# A Nanobody on the Helical Face of a DUF732 Protein

The surface that this nanobody covered was mostly helical. A run of threonines lay among hydrophobic side chains, with charged residues and loops around them. It belonged to our target, a DUF732 domain-containing protein from Geodermatophilaceae.

Target sequence: MAACGGEADEEAVQTAPAAEPAEPTEPYDVYLEEMDSAGLTPEVKPDEAVSVAGNTCDNTLPEMREFLTTMQTLYTGTEYDHFLEGRAYFIDAYCPNIRVVYDAATEAVAGVIVPPAGS

Starting nanobody: QVQLVESGGGLVQAGGSLRLSCAASGRTSGEDITAWFRQAPGKEREFVAAVFRNGFIFYADSVKGRFTISRDNAKNTVFLQMNSLKPEDTAVYYCAALVFVEEDGKFTVRVYWGQGTQVTVSS

The two are predicted to dock like this:
Amino acid sequence: MAACGGEADEEAVQTAPAAEPAEPTEPYDVYLEEMDSAGLTPEVKPDEAVSVAGNTCDNTLPEMREFLTTMQTLYTGTEYDHFLEGRAYFIDAYCPNIRVVYDAATEAVAGVIVPPAGS
Amino acid sequence: QVQLVESGGGLVQAGGSLRLSCAASGRTSGEDITAWFRQAPGKEREFVAAVFRNGFIFYADSVKGRFTISRDNAKNTVFLQMNSLKPEDTAVYYCAALVFVEEDGKFTVRVYWGQGTQVTVSS
């Protein structure tokens, strides 16, 4: 982190935790920055991130298709589109190598017709 | 052709518990996911909880920690244990079976709904 020039007033034991880098280095913080820049509310909470990554980062294409089709059924309207964008940021932060599988699954699901509720 | 029958709804005081059941019949090997939804008067239906074929479980944020979904494959029944109930949980609860179908190269989902069971939580 930054040098301590001028820390003399420190008095203190500084050890200051305030010396964090300008760019986030933890995957969750990278995810949050992307969500904030896109105007989206993070769907994955901090205490869920490791579990969600463990579930998502191992998916094969068929598993990802099933997951996304299910989410398309569970969410309505723009909720699904926001979910898709947000999950892409999460994958980019935690396991970017899976993004190609995610994109392929997203495209495979794009034409799926989900029946309306209540039938 | 899947038919679903919910049961277990009723009236309960806030803080209480109910256990809903969703019994499926006519089910084929293609039925992979069972979910619970709820709809309060004047509101849109909202998702509550789902259990995937592989055992993965997903909850809406509003019920995490209070509701537990589980499945008894031998009886083709999915349960929703609802604890610490609040007046805001008052709704008709529906179970749904999501069945994946491939038709002419397209991957689609058919959703089969139960008739619903009323849950009313009084303060």

All the structures and binding effects here were computed, and none was measured. Numbering runs sequentially along each chain, without an antibody scheme.

At the start, the binder's Phe37 and Phe47 rested on the target's Leu74. Its CDR2 loop covered the target's Asn55, Phe67, Thr70 and Met71, while CDR3 lay along Glu66, Thr69, Thr70 and Thr73. Each variant was made by mutating the best design so far.

## The loops over the threonine-rich helix

We begin with phenylalanine 52 to tryptophan, leucine 98 to tryptophan and valine 111 to glutamate, which together were predicted to destabilize the complex. Phe52 and Leu98 had both leaned on the target's Thr70, and larger rings may not have fitted there. The variant had no reliable pose in which to check that.

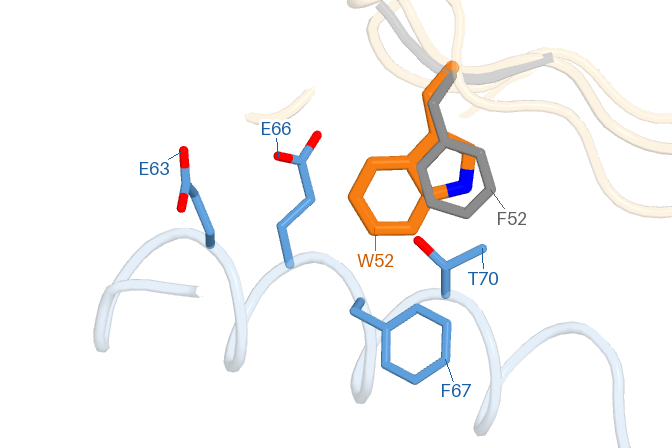
Phenylalanine 52 to tryptophan, overlaid on the earlier pose near target Phe67 and Thr70, with the old side chain gray, the new one orange and target residues blue. Here and below, any dashes link polar atoms that lie close in one sampled model; a bond that most other predictions lack is treated as absent in the text.

Glutamate 102 to tyrosine, lysine 106 to aspartate and valine 109 to isoleucine were strongly favored by the calculation. Positions 102 and 106 had lacked steady contacts; now Tyr102 hydrogen-bonded to the target's Glu66 and Asp106 formed a salt bridge with its Arg65. Both mutations replaced a like charge with a complementary partner. As the pose shifted, Ile109 kept target Thr69, reached Thr70 and made a backbone hydrogen bond with target Ile113. All three were carried forward, with no way to divide the credit.

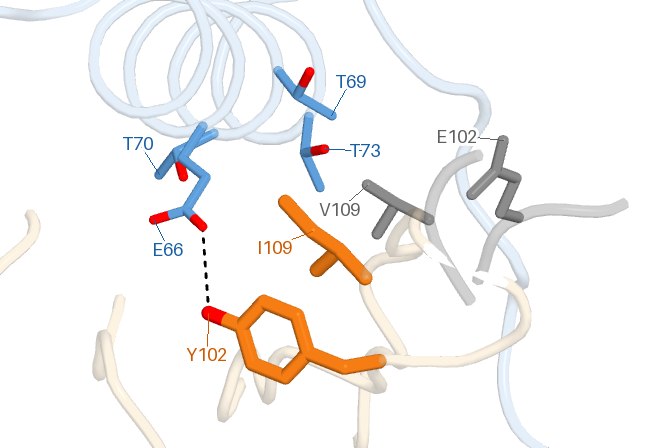
Valine 109 to isoleucine and glutamate 102 to tyrosine, with target Glu66, Thr69, Thr70 and Thr73.

Next came phenylalanine 100 to glutamate with tyrosine 102 to isoleucine, a pair predicted to destabilize the complex greatly. Where a ring had lain against the target's Glu66, there was now a second negative charge, probably repelling it. Ile102 could not replace the tyrosine's hydrogen bond, and the salt bridge to target Arg65 also went.

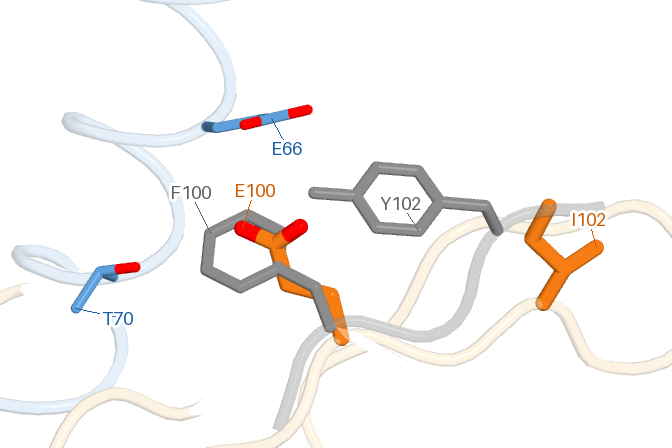
Phenylalanine 100 to glutamate and tyrosine 102 to isoleucine, with target Glu66 and Thr70.

Asparagine 54 to isoleucine, leucine 98 to arginine and threonine 108 to serine were strongly disfavored by the calculation. No dependable pose emerged. Leu98 had sat against the target's Thr73 and Leu74, plausibly a poor place for a long, charged side chain.

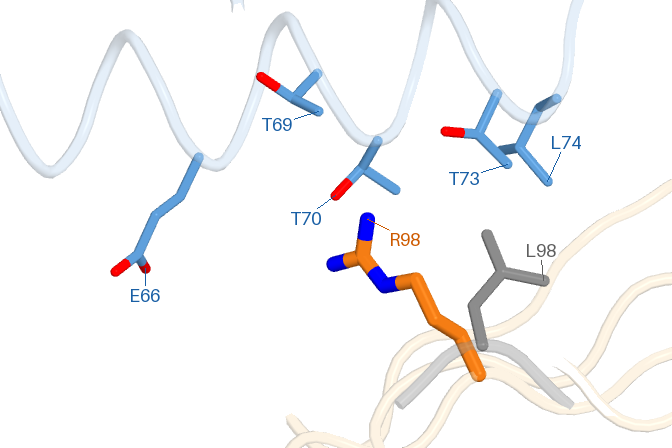
Leucine 98 to arginine, overlaid on the earlier pose near target Thr70, Thr73 and Leu74.

## The hydrophobic middle of the interface

Phenylalanine 58 to valine with phenylalanine 107 to leucine was predicted to stabilize the complex. Val58 kept the target's Met71 but released Phe67, and Leu107 still lay along target Arg65, Glu66 and Thr69. The smaller side chains may have let the binder settle differently: the pose moved, its Asn54 hydrogen-bonded to target Asn55, and its Lys64 to the backbone of target Glu43. Although Asp106 lost its salt bridge, this became the best design so far.

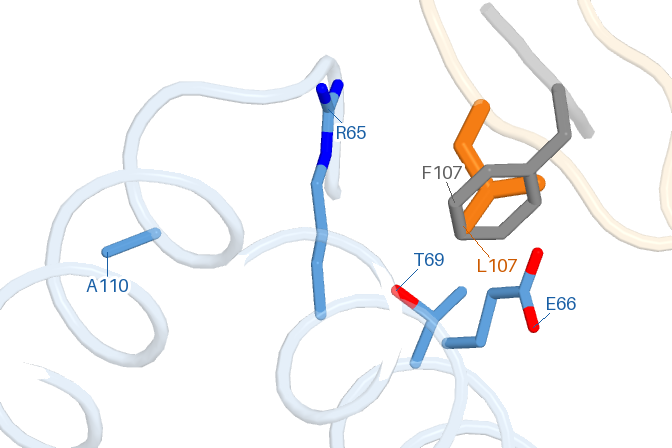
Phenylalanine 107 to leucine, with target Arg65, Glu66, Thr69 and Ala110.

The next variant, isoleucine 33 to valine with isoleucine 109 to alanine, was disfavored by the calculation. Val33 still met the target's Thr70. Ile109, however, had spanned target Thr69, Thr70 and Thr73, and alanine only grazed that patch. Threonines offer methyl groups for hydrophobic packing, so this loss was the likelier cause.

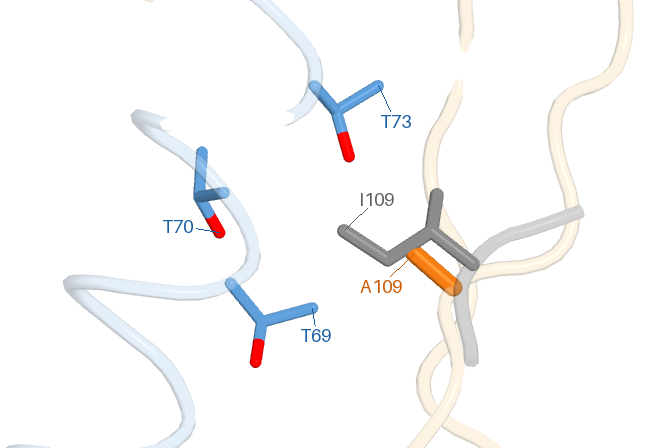
Isoleucine 109 to alanine, with target Thr69, Thr70 and Thr73.

With phenylalanine 52 to leucine and phenylalanine 100 to histidine, the prediction was a large destabilization. His100 gained hydrogen bonds to the target's Thr70 and the backbone of Glu66, but the binder's Leu52 and Ile109 no longer packed against Thr70. New polar bonds apparently did not repay the lost packing.

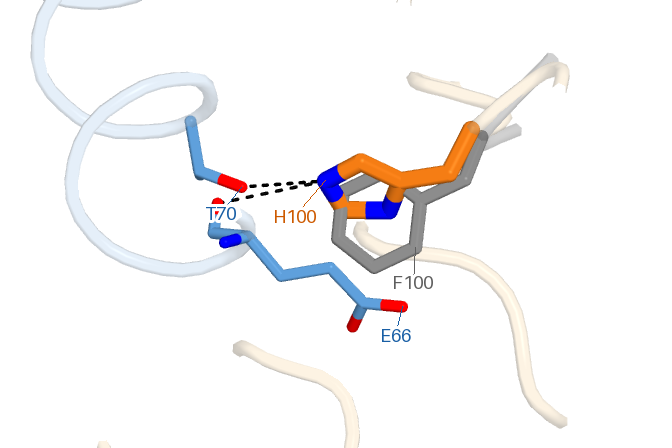
Phenylalanine 100 to histidine, with target Glu66 and Thr70.

Alanine 50 to histidine plus leucine 98 to isoleucine was heavily disfavored by the calculation, and the binder could not be placed with confidence. Ala50 had just brushed the target's Leu74, so histidine may have crowded it.

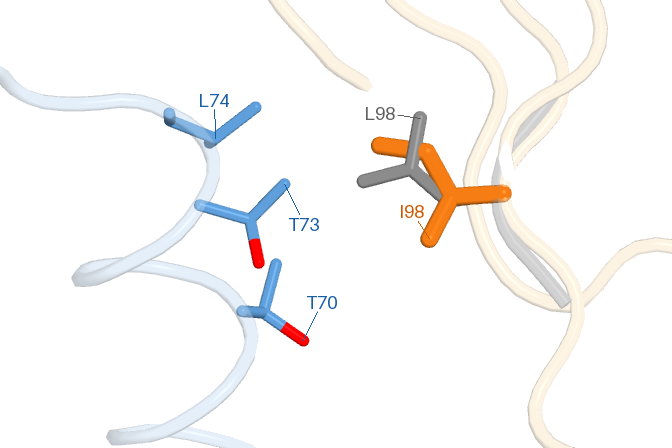
Leucine 98 to isoleucine, overlaid on the earlier pose near target Thr70, Thr73 and Leu74.

## CDR2 and its neighboring loops

Phenylalanine 56 to glutamine, leucine 107 to asparagine and isoleucine 109 to leucine were predicted to destabilize the complex severely. In a shifted pose, Gln56 hydrogen-bonded to the target's Thr56 and Arg87, and Asn107 to its Glu66. Meanwhile, the mutated positions gave up packing against target Val52, Arg65, Thr69 and Thr70. Again, hydrogen bonds seemed a poor trade for nonpolar contact.

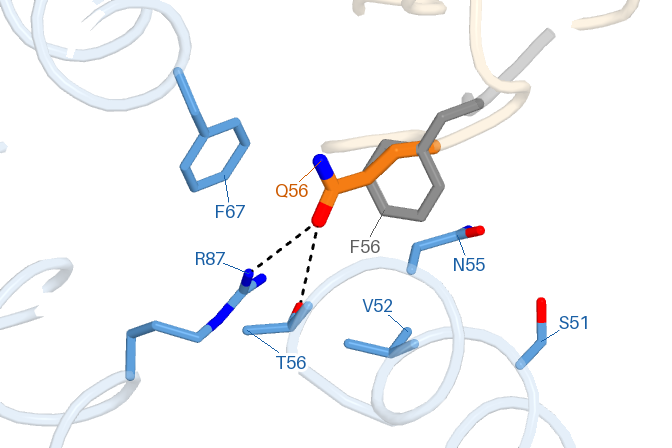
Phenylalanine 56 to glutamine, with target Val52, Asn55, Thr56, Phe67 and Arg87.

In CDR1, serine 29 to aspartate, glutamate 31 to isoleucine and isoleucine 33 to valine were favored by the calculation and carried forward. The contacts did not explain why. Positions 29 and 31 had no lasting hold on the target before or after, position 33 stayed on target Thr70, and the binder's Ile109 even lost target Thr73.

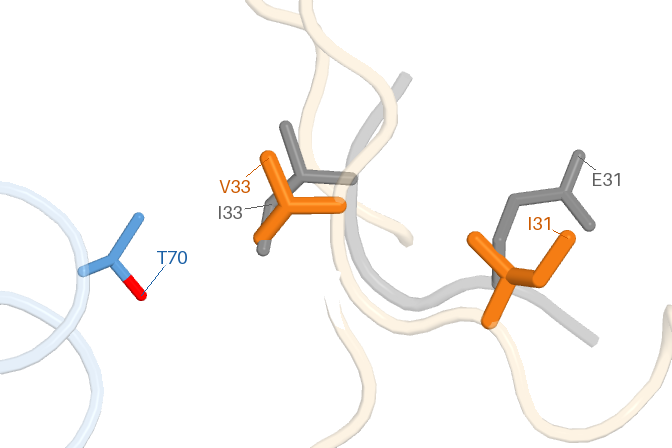
Isoleucine 33 to valine and glutamate 31 to isoleucine, with target Thr70.

Phenylalanine 56 to glycine with tyrosine 102 to methionine was predicted to be strongly destabilizing. The ring had covered the target's Val52, Asn55 and Phe67, whereas glycine scarcely reached Asn55. Met102 let go of target Glu66, and the pose shifted, suggesting that both loops had lost an anchor.

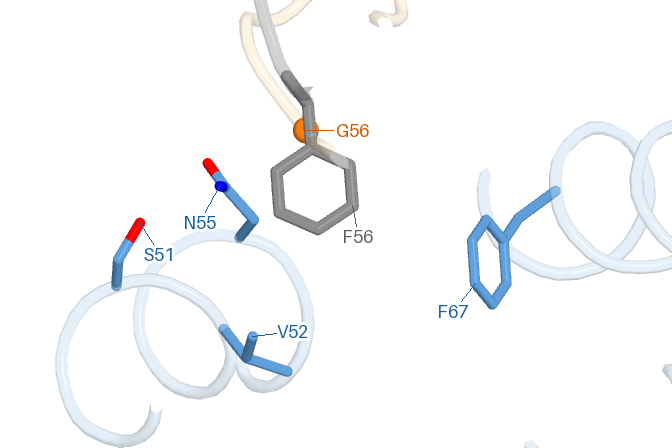
Phenylalanine 56 to glycine, with target Ser51, Val52, Asn55 and Phe67.

What about leucine 98 to isoleucine, tyrosine 102 to arginine and leucine 107 to proline? The calculation strongly disfavored them. Ile98 kept the target's Thr73, and Arg102 formed a salt bridge with its Glu66. Pro107, though, lost the leucine's contacts with target Glu66 and Thr69, and its rigid backbone may have strained the loop.

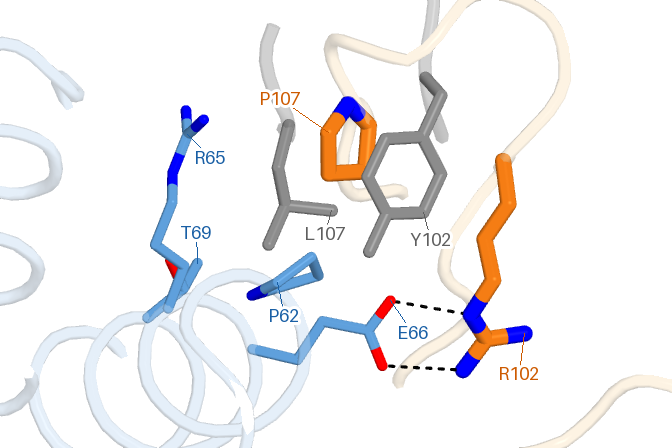
Leucine 107 to proline and tyrosine 102 to arginine, with target Pro62, Arg65, Glu66 and Thr69.

Phenylalanine 52 to isoleucine and phenylalanine 56 to glutamate were predicted to destabilize the complex. Glu56 found a salt bridge with the target's Arg87, but the binder's positions 52 and 33 both came off target Thr70, and Asn54 lost its hydrogen bond. Those losses presumably outweighed the charge pair.

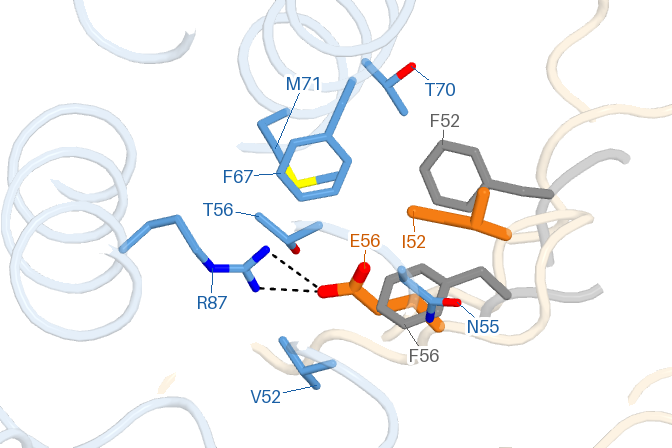
Phenylalanine 56 to glutamate and phenylalanine 52 to isoleucine, with target Val52, Phe67, Thr70 and Arg87.

Then came phenylalanine 56 to leucine, valine 58 to tyrosine and glycine 105 to aspartate, which the calculation disfavored by a wide margin. Tyr58 added contacts with the target's Phe67 and Arg87, and Asp105 preserved a backbone hydrogen bond to its Arg65. Leu56 retained only target Phe67. As in every variant that replaced Phe56, the bond from Asn54 to target Asn55 disappeared.

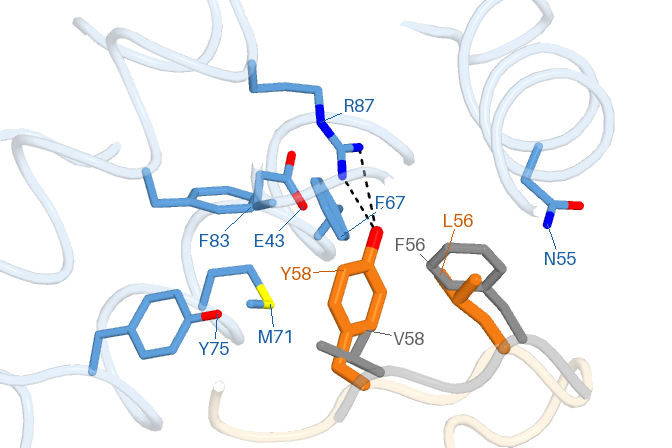
Valine 58 to tyrosine and phenylalanine 56 to leucine, with target Asn55, Phe67, Met71 and Arg87.

## Around the target's Glu66

Valine 33 to isoleucine, phenylalanine 100 to tryptophan and leucine 107 to phenylalanine were predicted to destabilize the complex greatly, leaving no trustworthy pose. Ile33 and Phe107 had been accommodated earlier, which cast suspicion on the larger ring beside target Glu66, though that mutation was never tried alone.

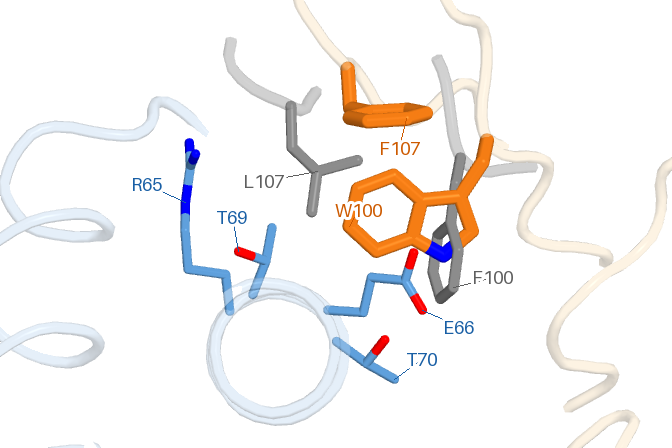
Leucine 107 to phenylalanine and phenylalanine 100 to tryptophan, overlaid on the earlier pose near target Arg65, Glu66 and Thr69.

Phenylalanine 52 to proline, asparagine 54 to glycine and tyrosine 102 to asparagine were strongly disfavored by the calculation. This pose was also uncertain. The old side chains had held the target's Phe67, Thr70, Asn55 and Glu66, perhaps too much to disturb at once.

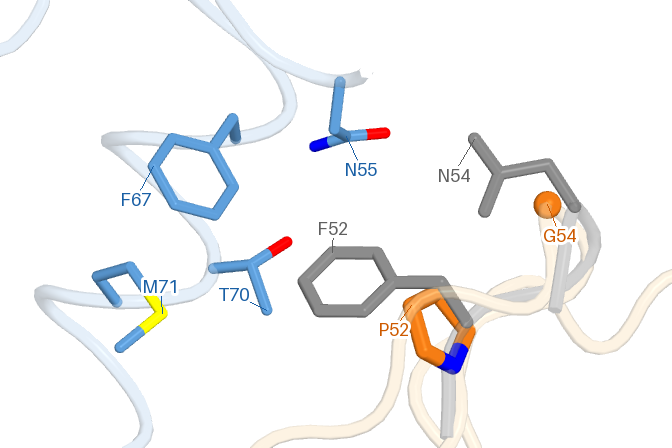
Phenylalanine 52 to proline and asparagine 54 to glycine, overlaid on the earlier pose near target Asn55, Phe67 and Thr70.

Tyrosine 102 to lysine with isoleucine 109 to valine was predicted to destabilize the complex. Lys102 made a salt bridge with the target's Glu66 but lacked the tyrosine's packing. Val109, one carbon smaller, lost target Thr70 and only skimmed Thr69 and Thr73. Either change could have been responsible.

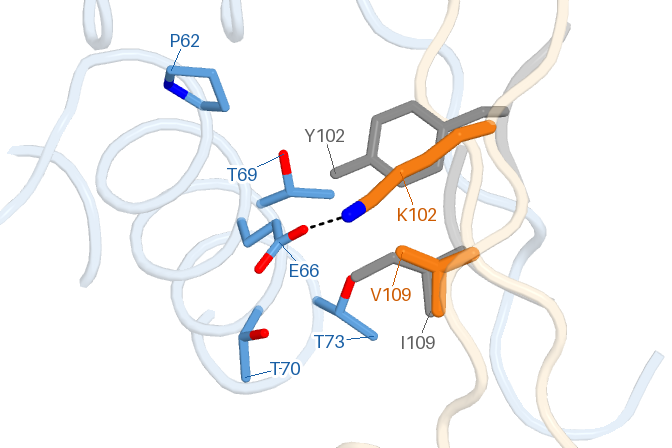
Isoleucine 109 to valine and tyrosine 102 to lysine, with target Glu66, Thr69, Thr70 and Thr73.

## The interface as a whole

The best design overall carried Asp29, Ile31, Val33, Val58, Tyr102, Asp106, Leu107 and Ile109. The calculation strongly favored it over the start and modelled its interface with confidence.

Final nanobody: QVQLVESGGGLVQAGGSLRLSCAASGRTDGIDVTAWFRQAPGKEREFVAAVFRNGFIVYADSVKGRFTISRDNAKNTVFLQMNSLKPEDTAVYYCAALVFVYEDGDLTIRVYWGQGTQVTVSS

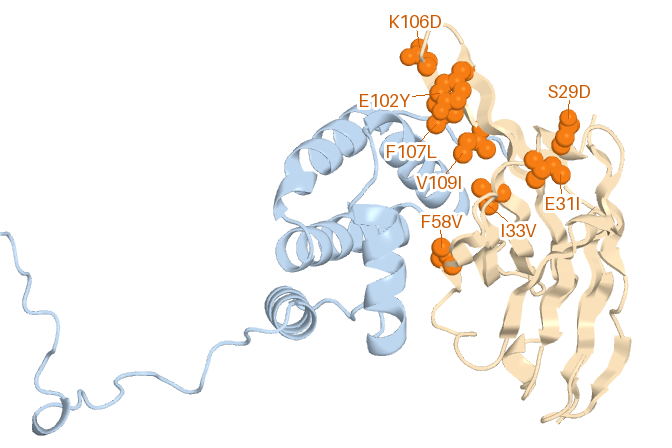
The final complex, with the target pale blue, the binder pale orange and side chains that differ from the start as orange spheres.

So what did this target want? Mutations always came in groups, so the preferences at single positions are inferences. In CDR2, the predictions favored Phe52 over the target's Phe67 and Thr70, and Phe56 across its Val52, Asn55 and Phe67. Beside them, Asn54 bonded to target Asn55 and a compact Val58 met target Met71. In CDR3, they favored Phe100 and Tyr102 against target Glu66, with aliphatic Leu98, Leu107 and Ile109 along the threonines. The framework's aromatic contacts with target Leu74 and salt bridges to Lys45 and Glu48 completed the site, but those binder residues were never varied.

The predictions argued against a negative charge beside target Glu66, extra bulk at binder positions 50, 52, 98 and 100, and a shorter side chain at 109. Above all, they favored polar bonds that came with close packing, and repeatedly disfavored variants that gave up packing while gaining them.